The target is carbon monoxide dehydrogenase from Thermoprotei, possibly just one domain of it, with this sequence: MYSVGKLQIKNTIVINAPRNKVAEFFNDPVKVVECVPGIQSHEIKGTNFKAKVKFKVGAISGTFNTEGYIKEMKPQESYEVYLKGGSIGNSFEAKATVTLSDVEGGKTKLEYSADAKLGGMLAALGRVVENVAADIVKQLFECAEKKVSA

The starting design is a helical minibinder of 93 residues: SELEKELLSLAKEYFNLSDIFKDLADKFEELNGIKGLKDIDGDEPGAAKLVEALKKIAKDDESKKIYEQNKKNFKILRSLMEKAEEVLAKINN

Co-folded model of the target and the binder:
Amino acid sequence: MYSVGKLQIKNTIVINAPRNKVAEFFNDPVKVVECVPGIQSHEIKGTNFKAKVKFKVGAISGTFNTEGYIKEMKPQESYEVYLKGGSIGNSFEAKATVTLSDVEGGKTKLEYSADAKLGGMLAALGRVVENVAADIVKQLFECAEKKVSA
Amino acid sequence: SELEKELLSLAKEYFNLSDIFKDLADKFEELNGIKGLKDIDGDEPGAAKLVEALKKIAKDDESKKIYEQNKKNFKILRSLMEKAEEVLAKINN
């Protein structure tokens, strides 16, 4: 009998780039997917994507097939991100909101909130998966900052 | 902390085996294209279905060894999940 679970992650970060440049990043799914740690391949059609991701955290690694979309909800202000994926014996489905606002020094405040449903081994791991997801998002935004600053 | 370490060790083994079966599923799809649509026409959602497909095409000693190894690997995969669920129940109780 496989487990099911839920998790939520949210955080606020400051990106050293103007909001219009950060918005350009989120409006380009190719750039976003290329910033996913462990990306192996991807297929982009408009705002929809499919990707194979090998992720490694400590001694644990796994390969996931993923698909989803990035949709601009308010121009340069908010985005909805949907993901689902898994491998044999585990699954996830997540939806996130990303909100951008201006802050001093020509920088951008980014707030995100994501809710996910987990199945199988991912659900069994619980809080470990929460920490891994947070680290993946941190690495993604570090990559994003480099791309928009270049 | 000891129960959490055990859970992580079980998860590591589980994901390693899950990757093996994912690679088999990818290779099986590739061979379907080579052999045509009617030679192997089935779902590939689970490790059990892949092991059954391997059984159907195991004709020589080499392919029979591959089938037997992955039949064993599937049993280990199920055992790892069962053990992980037991450890999780201990952590939560």

The site on the target includes a hydrophobic stretch of helix carrying Met121, Leu122 and Leu125, strands carrying Phe55, Ile60 and Phe64, a turn running from Ser87 to Asn90, and Tyr2 near the N-terminus. Every structure here is a prediction, and every outcome is computed from the modelled interface rather than measured. Each trial mutates the baseline, the best binder so far, beginning with the starting design.

Problem 1. In the binder's first helix, Phe15 rests against the target's Ile60, Phe64, Asn90, Met121, Leu122 and Leu125, while Asp26 forms a salt bridge with target Lys52. What does Phe15Asn+Asp26Tyr do?

Solution. The variant ranks far worse and cannot be placed on the target with confidence. A small polar amide probably suits the hydrophobic patch poorly, and tyrosine cannot keep the salt bridge, but this trial does not separate the two effects.

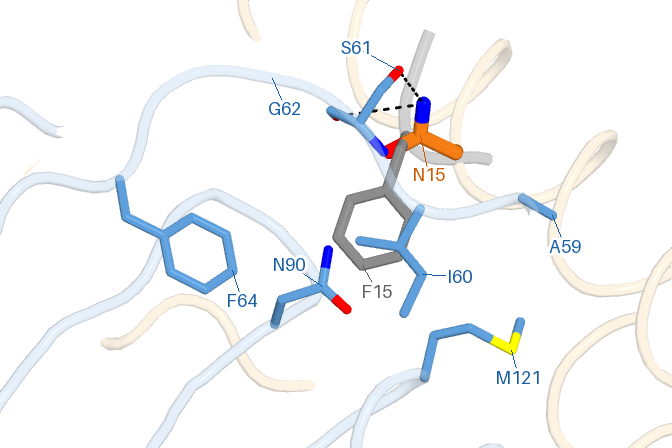
Phe15Asn, with the old side chain in gray, the new one in orange and target residues, including Ile60, Phe64 and Met121, in blue. The close-ups each come from a single predicted structure, whose polar contacts are dashed; some don't hold up in repeat predictions, and the text doesn't count them.

Problem 2. Binder Phe21, also in the first helix, lies against target Ile88. How does Phe21Met compare?

Solution. It ranks far better and becomes the baseline. Methionine keeps the Ile88 contact, and the binder's Tyr14, Pro45 and Leu50 now meet the target's Asn90, Tyr2 and Ile88, respectively, although some first-helix contacts are lost. A flexible hydrophobic chain may let the binder settle around Ile88 more easily than a rigid ring does.

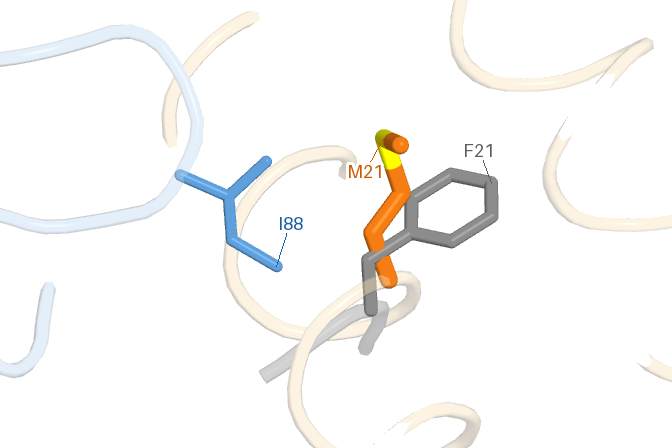
Phe21Met beside target Ile88.

Problem 3. Glu85, in the binder's third helix, only grazes the target's Met1, Tyr2 and Ser3. What is the effect of Glu85Tyr?

Solution. The mutation is predicted to be harmful and is dropped. The ring does reach target Tyr2 and Ala124, so the contacts offer no clear reason for the decline.

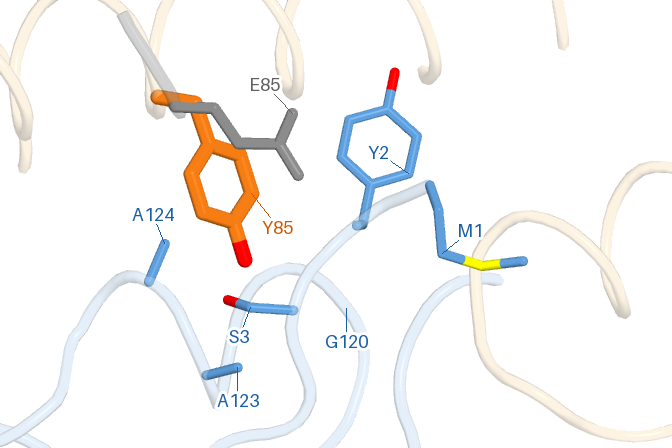
Glu85Tyr with target Tyr2, Ser3 and Ala124.

Problem 4. Gly42, in a binder loop, makes backbone-to-backbone hydrogen bonds with target Gly89 and Asn90. Where does Gly42Thr rank?

Solution. It ranks lower than the baseline. Threonine makes no consistent contact with the target, and binder Pro45 comes away from target Tyr2. Glycine can adopt backbone angles that are difficult for a β-branched residue, and the pairing may depend on them.

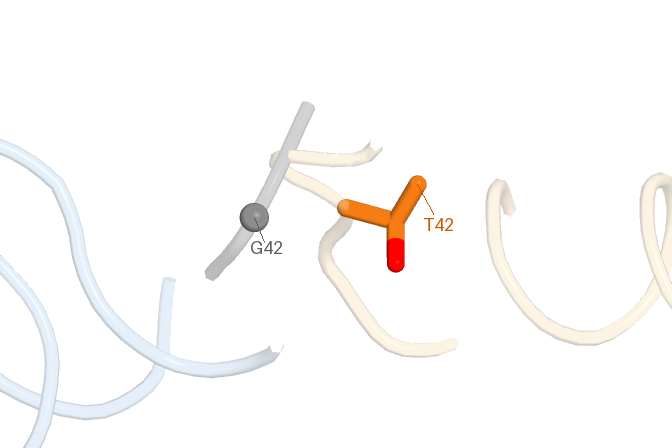
Gly42Thr, with the old binder laid onto the new pose and no target residue near enough to draw.

Problem 5. Lys22, in the binder's first helix, holds its positive charge close to that of target Lys52. What follows from Lys22Val?

Solution. This variant scores below the baseline, even though valine removes the like-charge pair and touches target Ile88. One possible cost is valine's low preference for helices, which the new contact may not repay.

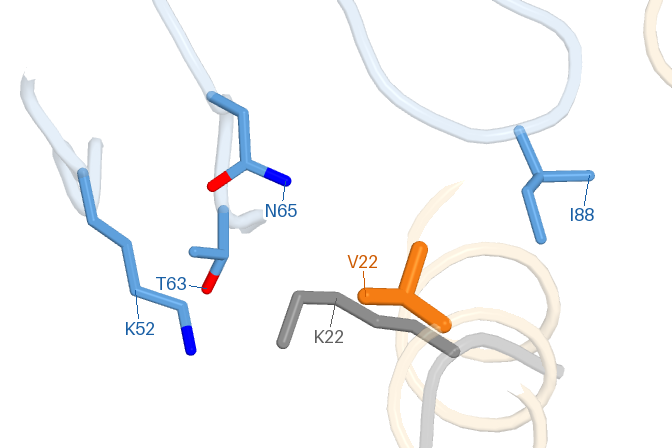
Lys22Val among target Lys52, Thr63, Asn65 and Ile88.

Problem 6. Pro45, early in the binder's second helix, leans on target Tyr2. How does Pro45Val fare?

Solution. The ranking is about the same, and proline stays. Valine also contacts Tyr2, suggesting that either small nonpolar side chain can serve. An added contact between binder Asp43 and target Gly119 brings no evident benefit.

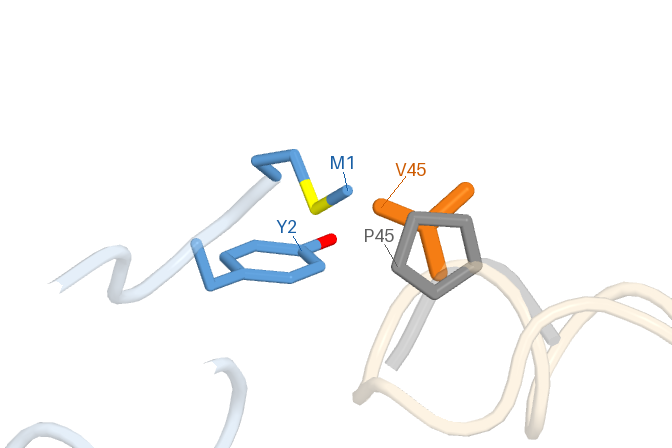
Pro45Val next to target Met1 and Tyr2.

Problem 7. Leu77, in the binder's third helix, is just within reach of target Ile88 and Gly89. What happens with Leu77Phe?

Solution. The design ranks worse. Phenylalanine makes fuller contact with both residues, and further contacts appear elsewhere, none of which explains the result. The larger ring may be awkward to accommodate beside the target's turn.

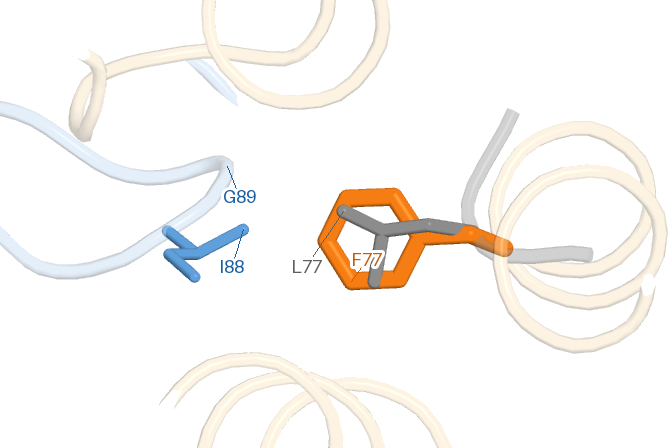
Leu77Phe with target Ile88 and Gly89.

Problem 8. Ala11, in the binder's first helix, sits against target Met121 and Leu125. How does Ala11Leu change the ranking?

Solution. It ranks lower, so alanine remains. Leucine keeps both contacts and adds target Ile60, while binder Lys12 loses target Ala59 and other contacts form. Where helices approach closely, a methyl group may be all that fits without shifting the neighbours.

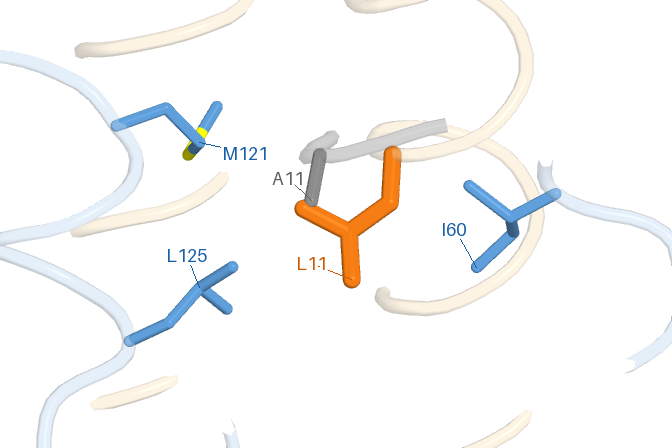
Ala11Leu among target Ile60, Met121 and Leu125.

Problem 9. Glu44, in the binder's second helix, brushes target Met1, Tyr2 and Gly89, and Leu80, in its third, has only marginal contact with target Met121. What does Glu44Ile+Leu80Ile do?

Solution. The pair scores below the baseline and is set aside. Ile44 settles against target Tyr2, while Ile80 still hardly reaches Met121. These contacts do not account for the loss, and this trial alone cannot assign it to either mutation.

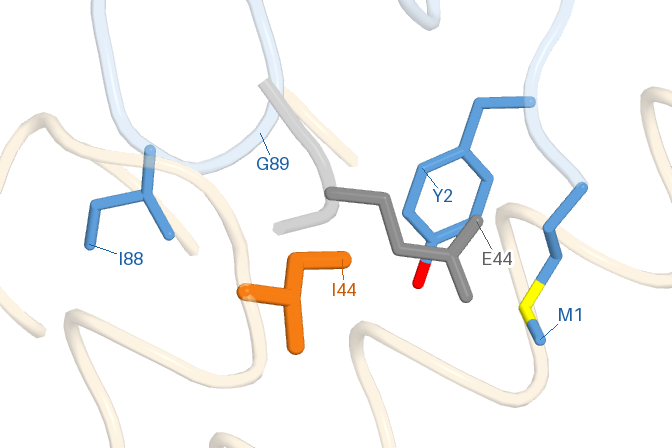
Glu44Ile with target Met1, Tyr2, Ile88 and Gly89.

Problem 10. In the current baseline, binder Phe15 nestles among the target's Phe55, Ile60, Phe64, Asn90, Met121 and Leu122. What is predicted for Phe15Leu?

Solution. It is predicted to be harmful. Leucine only skims the strand residues and no longer reaches the target's helix. Hydrophobicity alone seems insufficient here, probably because it takes the length and breadth of a ring to span the patch.

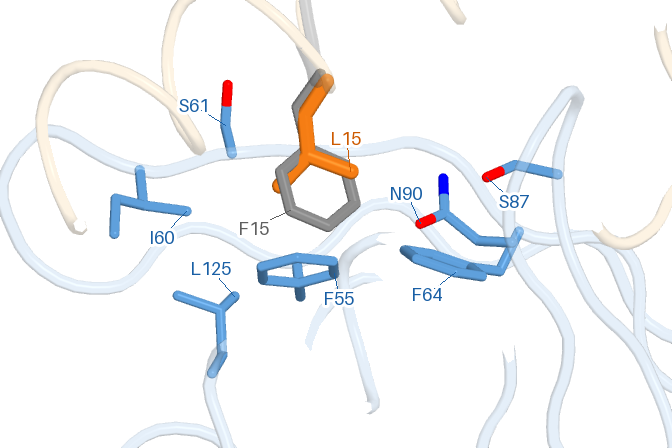
Phe15Leu with target residues including Phe55, Ile60, Phe64 and Asn90.

Problem 11. Binder Glu44 still makes only glancing contact with target Met1, Tyr2 and Gly89. How does Glu44Ile fare alone?

Solution. It ranks better and is carried forward. Isoleucine lies against target Tyr2, plausibly offering the ring a better nonpolar surface than glutamate does. In the nearby binder loop, Asp41 gains contact with target Gly86, and Gly42 adds a backbone hydrogen bond to target Ser87. The comparison implicates Leu80Ile in trial 9, perhaps because β-branching disturbs the third helix.

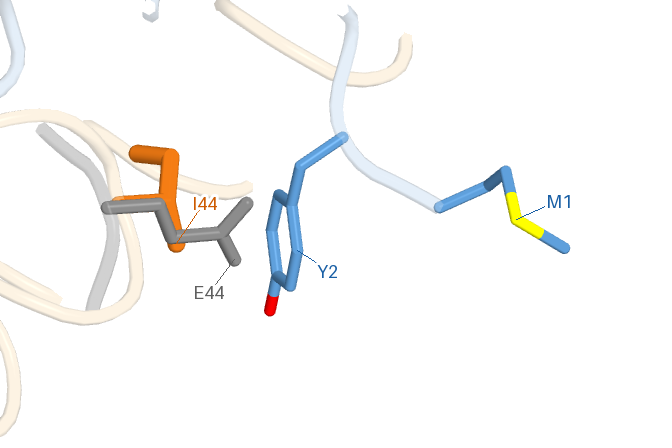
Glu44Ile beside target Met1 and Tyr2.

Problem 12. Asp41, in the binder loop, now rests on target Gly86 and Ser87. What comes of Asp41Gly?

Solution. The variant scores about level with the baseline and is not kept. Gly41 pairs with the backbone of target Gly89, while binder Gly42 trades its bonds to target Ser87 and Gly89 for bonds to Ser91. The loop appears to exchange one arrangement for another of similar worth.

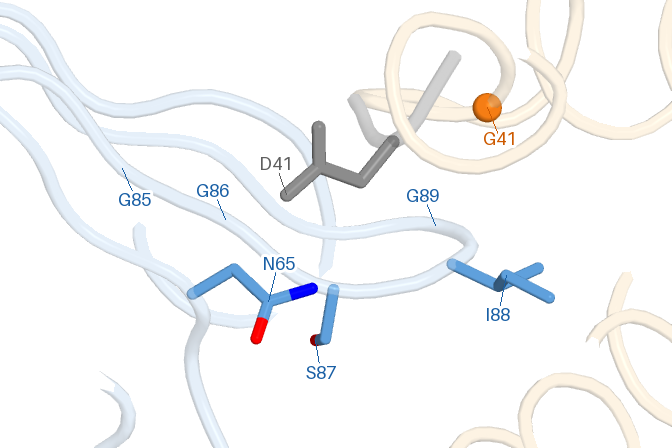
Asp41Gly with target Asn65 and the stretch from Gly85 to Gly89.

Problem 13. Arg78, in the binder's third helix, makes slight contact with target Tyr2. Where does Arg78Lys rank?

Solution. The mutation is predicted to be harmless but offers no gain, so arginine stays. Lysine has the same charge and the same faint contact, which probably leaves the interface much as it was.

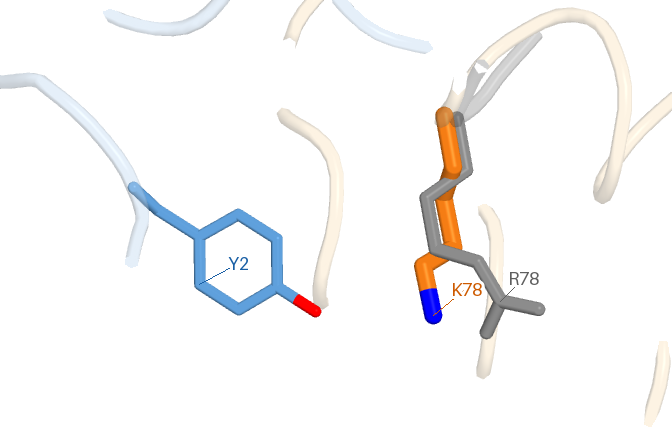
Arg78Lys near target Tyr2.

Problem 14. Binder Lys22 remains close to the like-charged target Lys52, and binder Asp41 touches target Gly86 and Ser87. What is the result of Lys22Asp+Asp41Gly?

Solution. The pair scores above the baseline, and both mutations are kept. Asp22 contacts target Ser87 and Ile88 and hydrogen-bonds to the Ile88 backbone. Gly41 again pairs with target Gly89, and the binder's Ser18 and Lys38 gain contacts with target Asn90 and Ile88, respectively. Since Asp41Gly alone changes little, the gain points to Lys22Asp, by itself or in concert with the glycine. Valine also removes the positive charge yet ranks lower, so aspartate's ability to accept a hydrogen bond may be what matters.

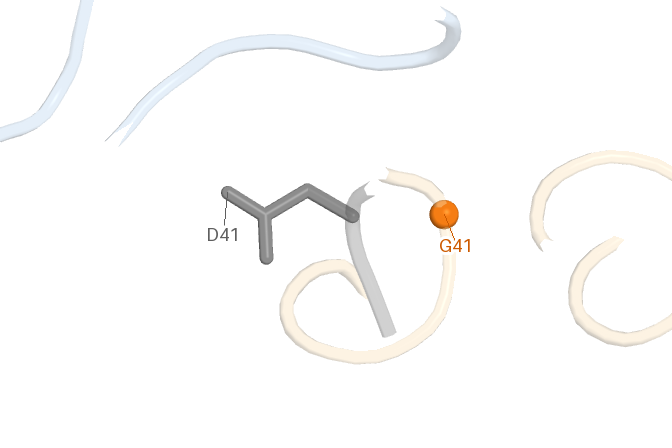
Asp41Gly, with the old binder superimposed on the new pose and no target residue close enough to show.

Problem 15. Binder Asp22 now touches target Ser87 and bonds to the backbone of target Ile88. How does Asp22Pro compare?

Solution. It ranks far lower. Proline scarcely reaches Ile88, and binder Ser18 loses its hydrogen bonds to both target residues. Lacking an amide hydrogen, proline probably distorts the first helix, which would spread the damage beyond the lost carboxylate.

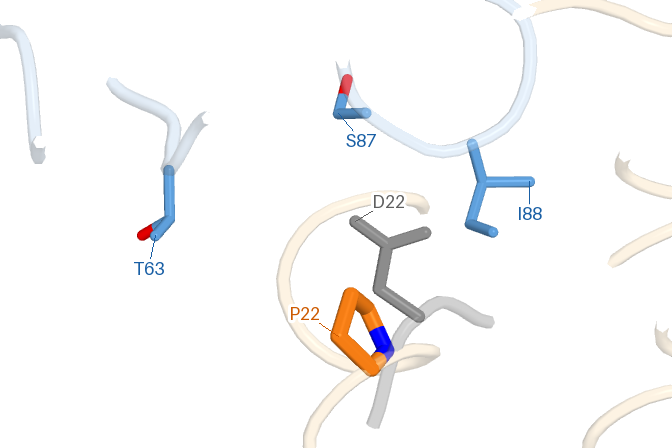
Asp22Pro with target Thr63, Ser87 and Ile88.

Problem 16. Tyr14, in the binder's first helix, lies across target Gly89, Asn90 and Met121 and hydrogen-bonds to the Gly89 backbone. What does Tyr14Gln do?

Solution. The design scores far below the baseline. Glutamine bonds to Asn90 and still touches Met121, but it loses Gly89, and the binder's Ser18 and Asp22 both let go of target Ser87. Tyrosine's rigid ring and terminal hydroxyl seem to bridge the target's helix and turn in a way that a flexible amide cannot.

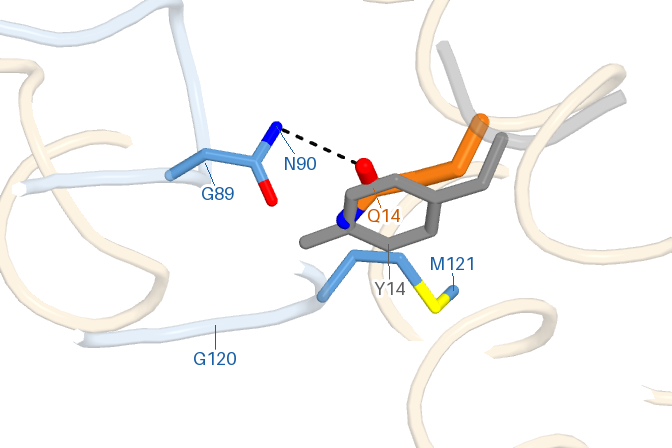
Tyr14Gln among target Gly89, Asn90, Gly120 and Met121.

Problem 17. Lys12, in the binder's first helix, touches target Ala59. What is the effect of Lys12Val?

Solution. It ranks about the same, leaving the baseline in place. Valine contacts both Ala59 and target Ile60, and binder Ala11 also reaches Ile60. Meanwhile, binder Leu8 loses Ile60 and binder Ser18 loses its bond to target Asn90, so gains and losses may cancel.

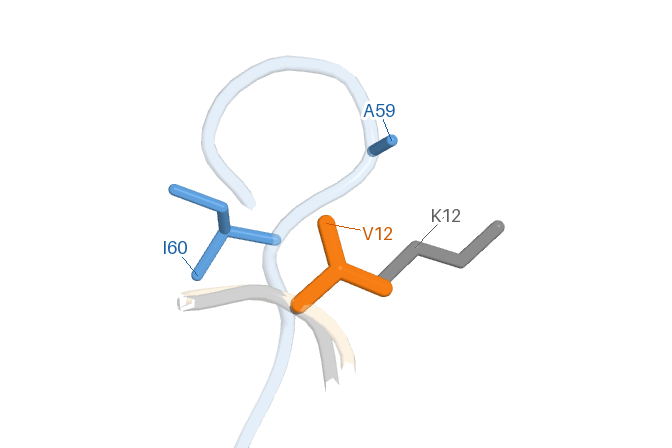
Lys12Val beside target Ala59 and Ile60.

The best design overall comes from trial 14 and carries Phe21Met+Lys22Asp+Asp41Gly+Glu44Ile. It ranks far better than the start, and its interface is predicted with confidence. Its sequence is: SELEKELLSLAKEYFNLSDIMDDLADKFEELNGIKGLKDIGGDIPGAAKLVEALKKIAKDDESKKIYEQNKKNFKILRSLMEKAEEVLAKINN

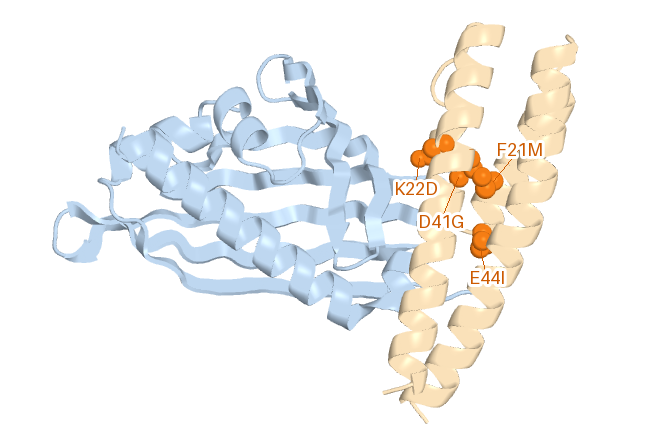
The final complex, with the target in pale blue, the binder in pale orange and the side chains that differ from the start as orange spheres.

Against this target, the predictions favor a binder whose first helix presents two aromatic rings. Phe15 spans the hydrophobic patch between the target's strands and helix, and Tyr14 links target Met121 to the backbone of Gly89. Beside them, binder position 11 does better with alanine than with the bulkier leucine.

Around target Ile88, the models favor a flexible hydrophobic residue such as the binder's Met21, together with short hydrogen-bonding side chains such as its Ser18 and Asp22, the latter tested only alongside Gly41. The binder's loop prefers glycine at 42 for backbone pairing, and a nonpolar isoleucine at 44 suits target Tyr2. Binder positions 12, 45 and 78 tolerate the replacements tried.

The predictions argue against shrinking either aromatic anchor, placing proline or valine at binder position 22, introducing β-branching at 42 or probably 80, and adding rings at 77 or 85. Several variants gain contacts yet rank lower, so a side chain's fit to the local shape and backbone appears to matter more than how much of the target it touches.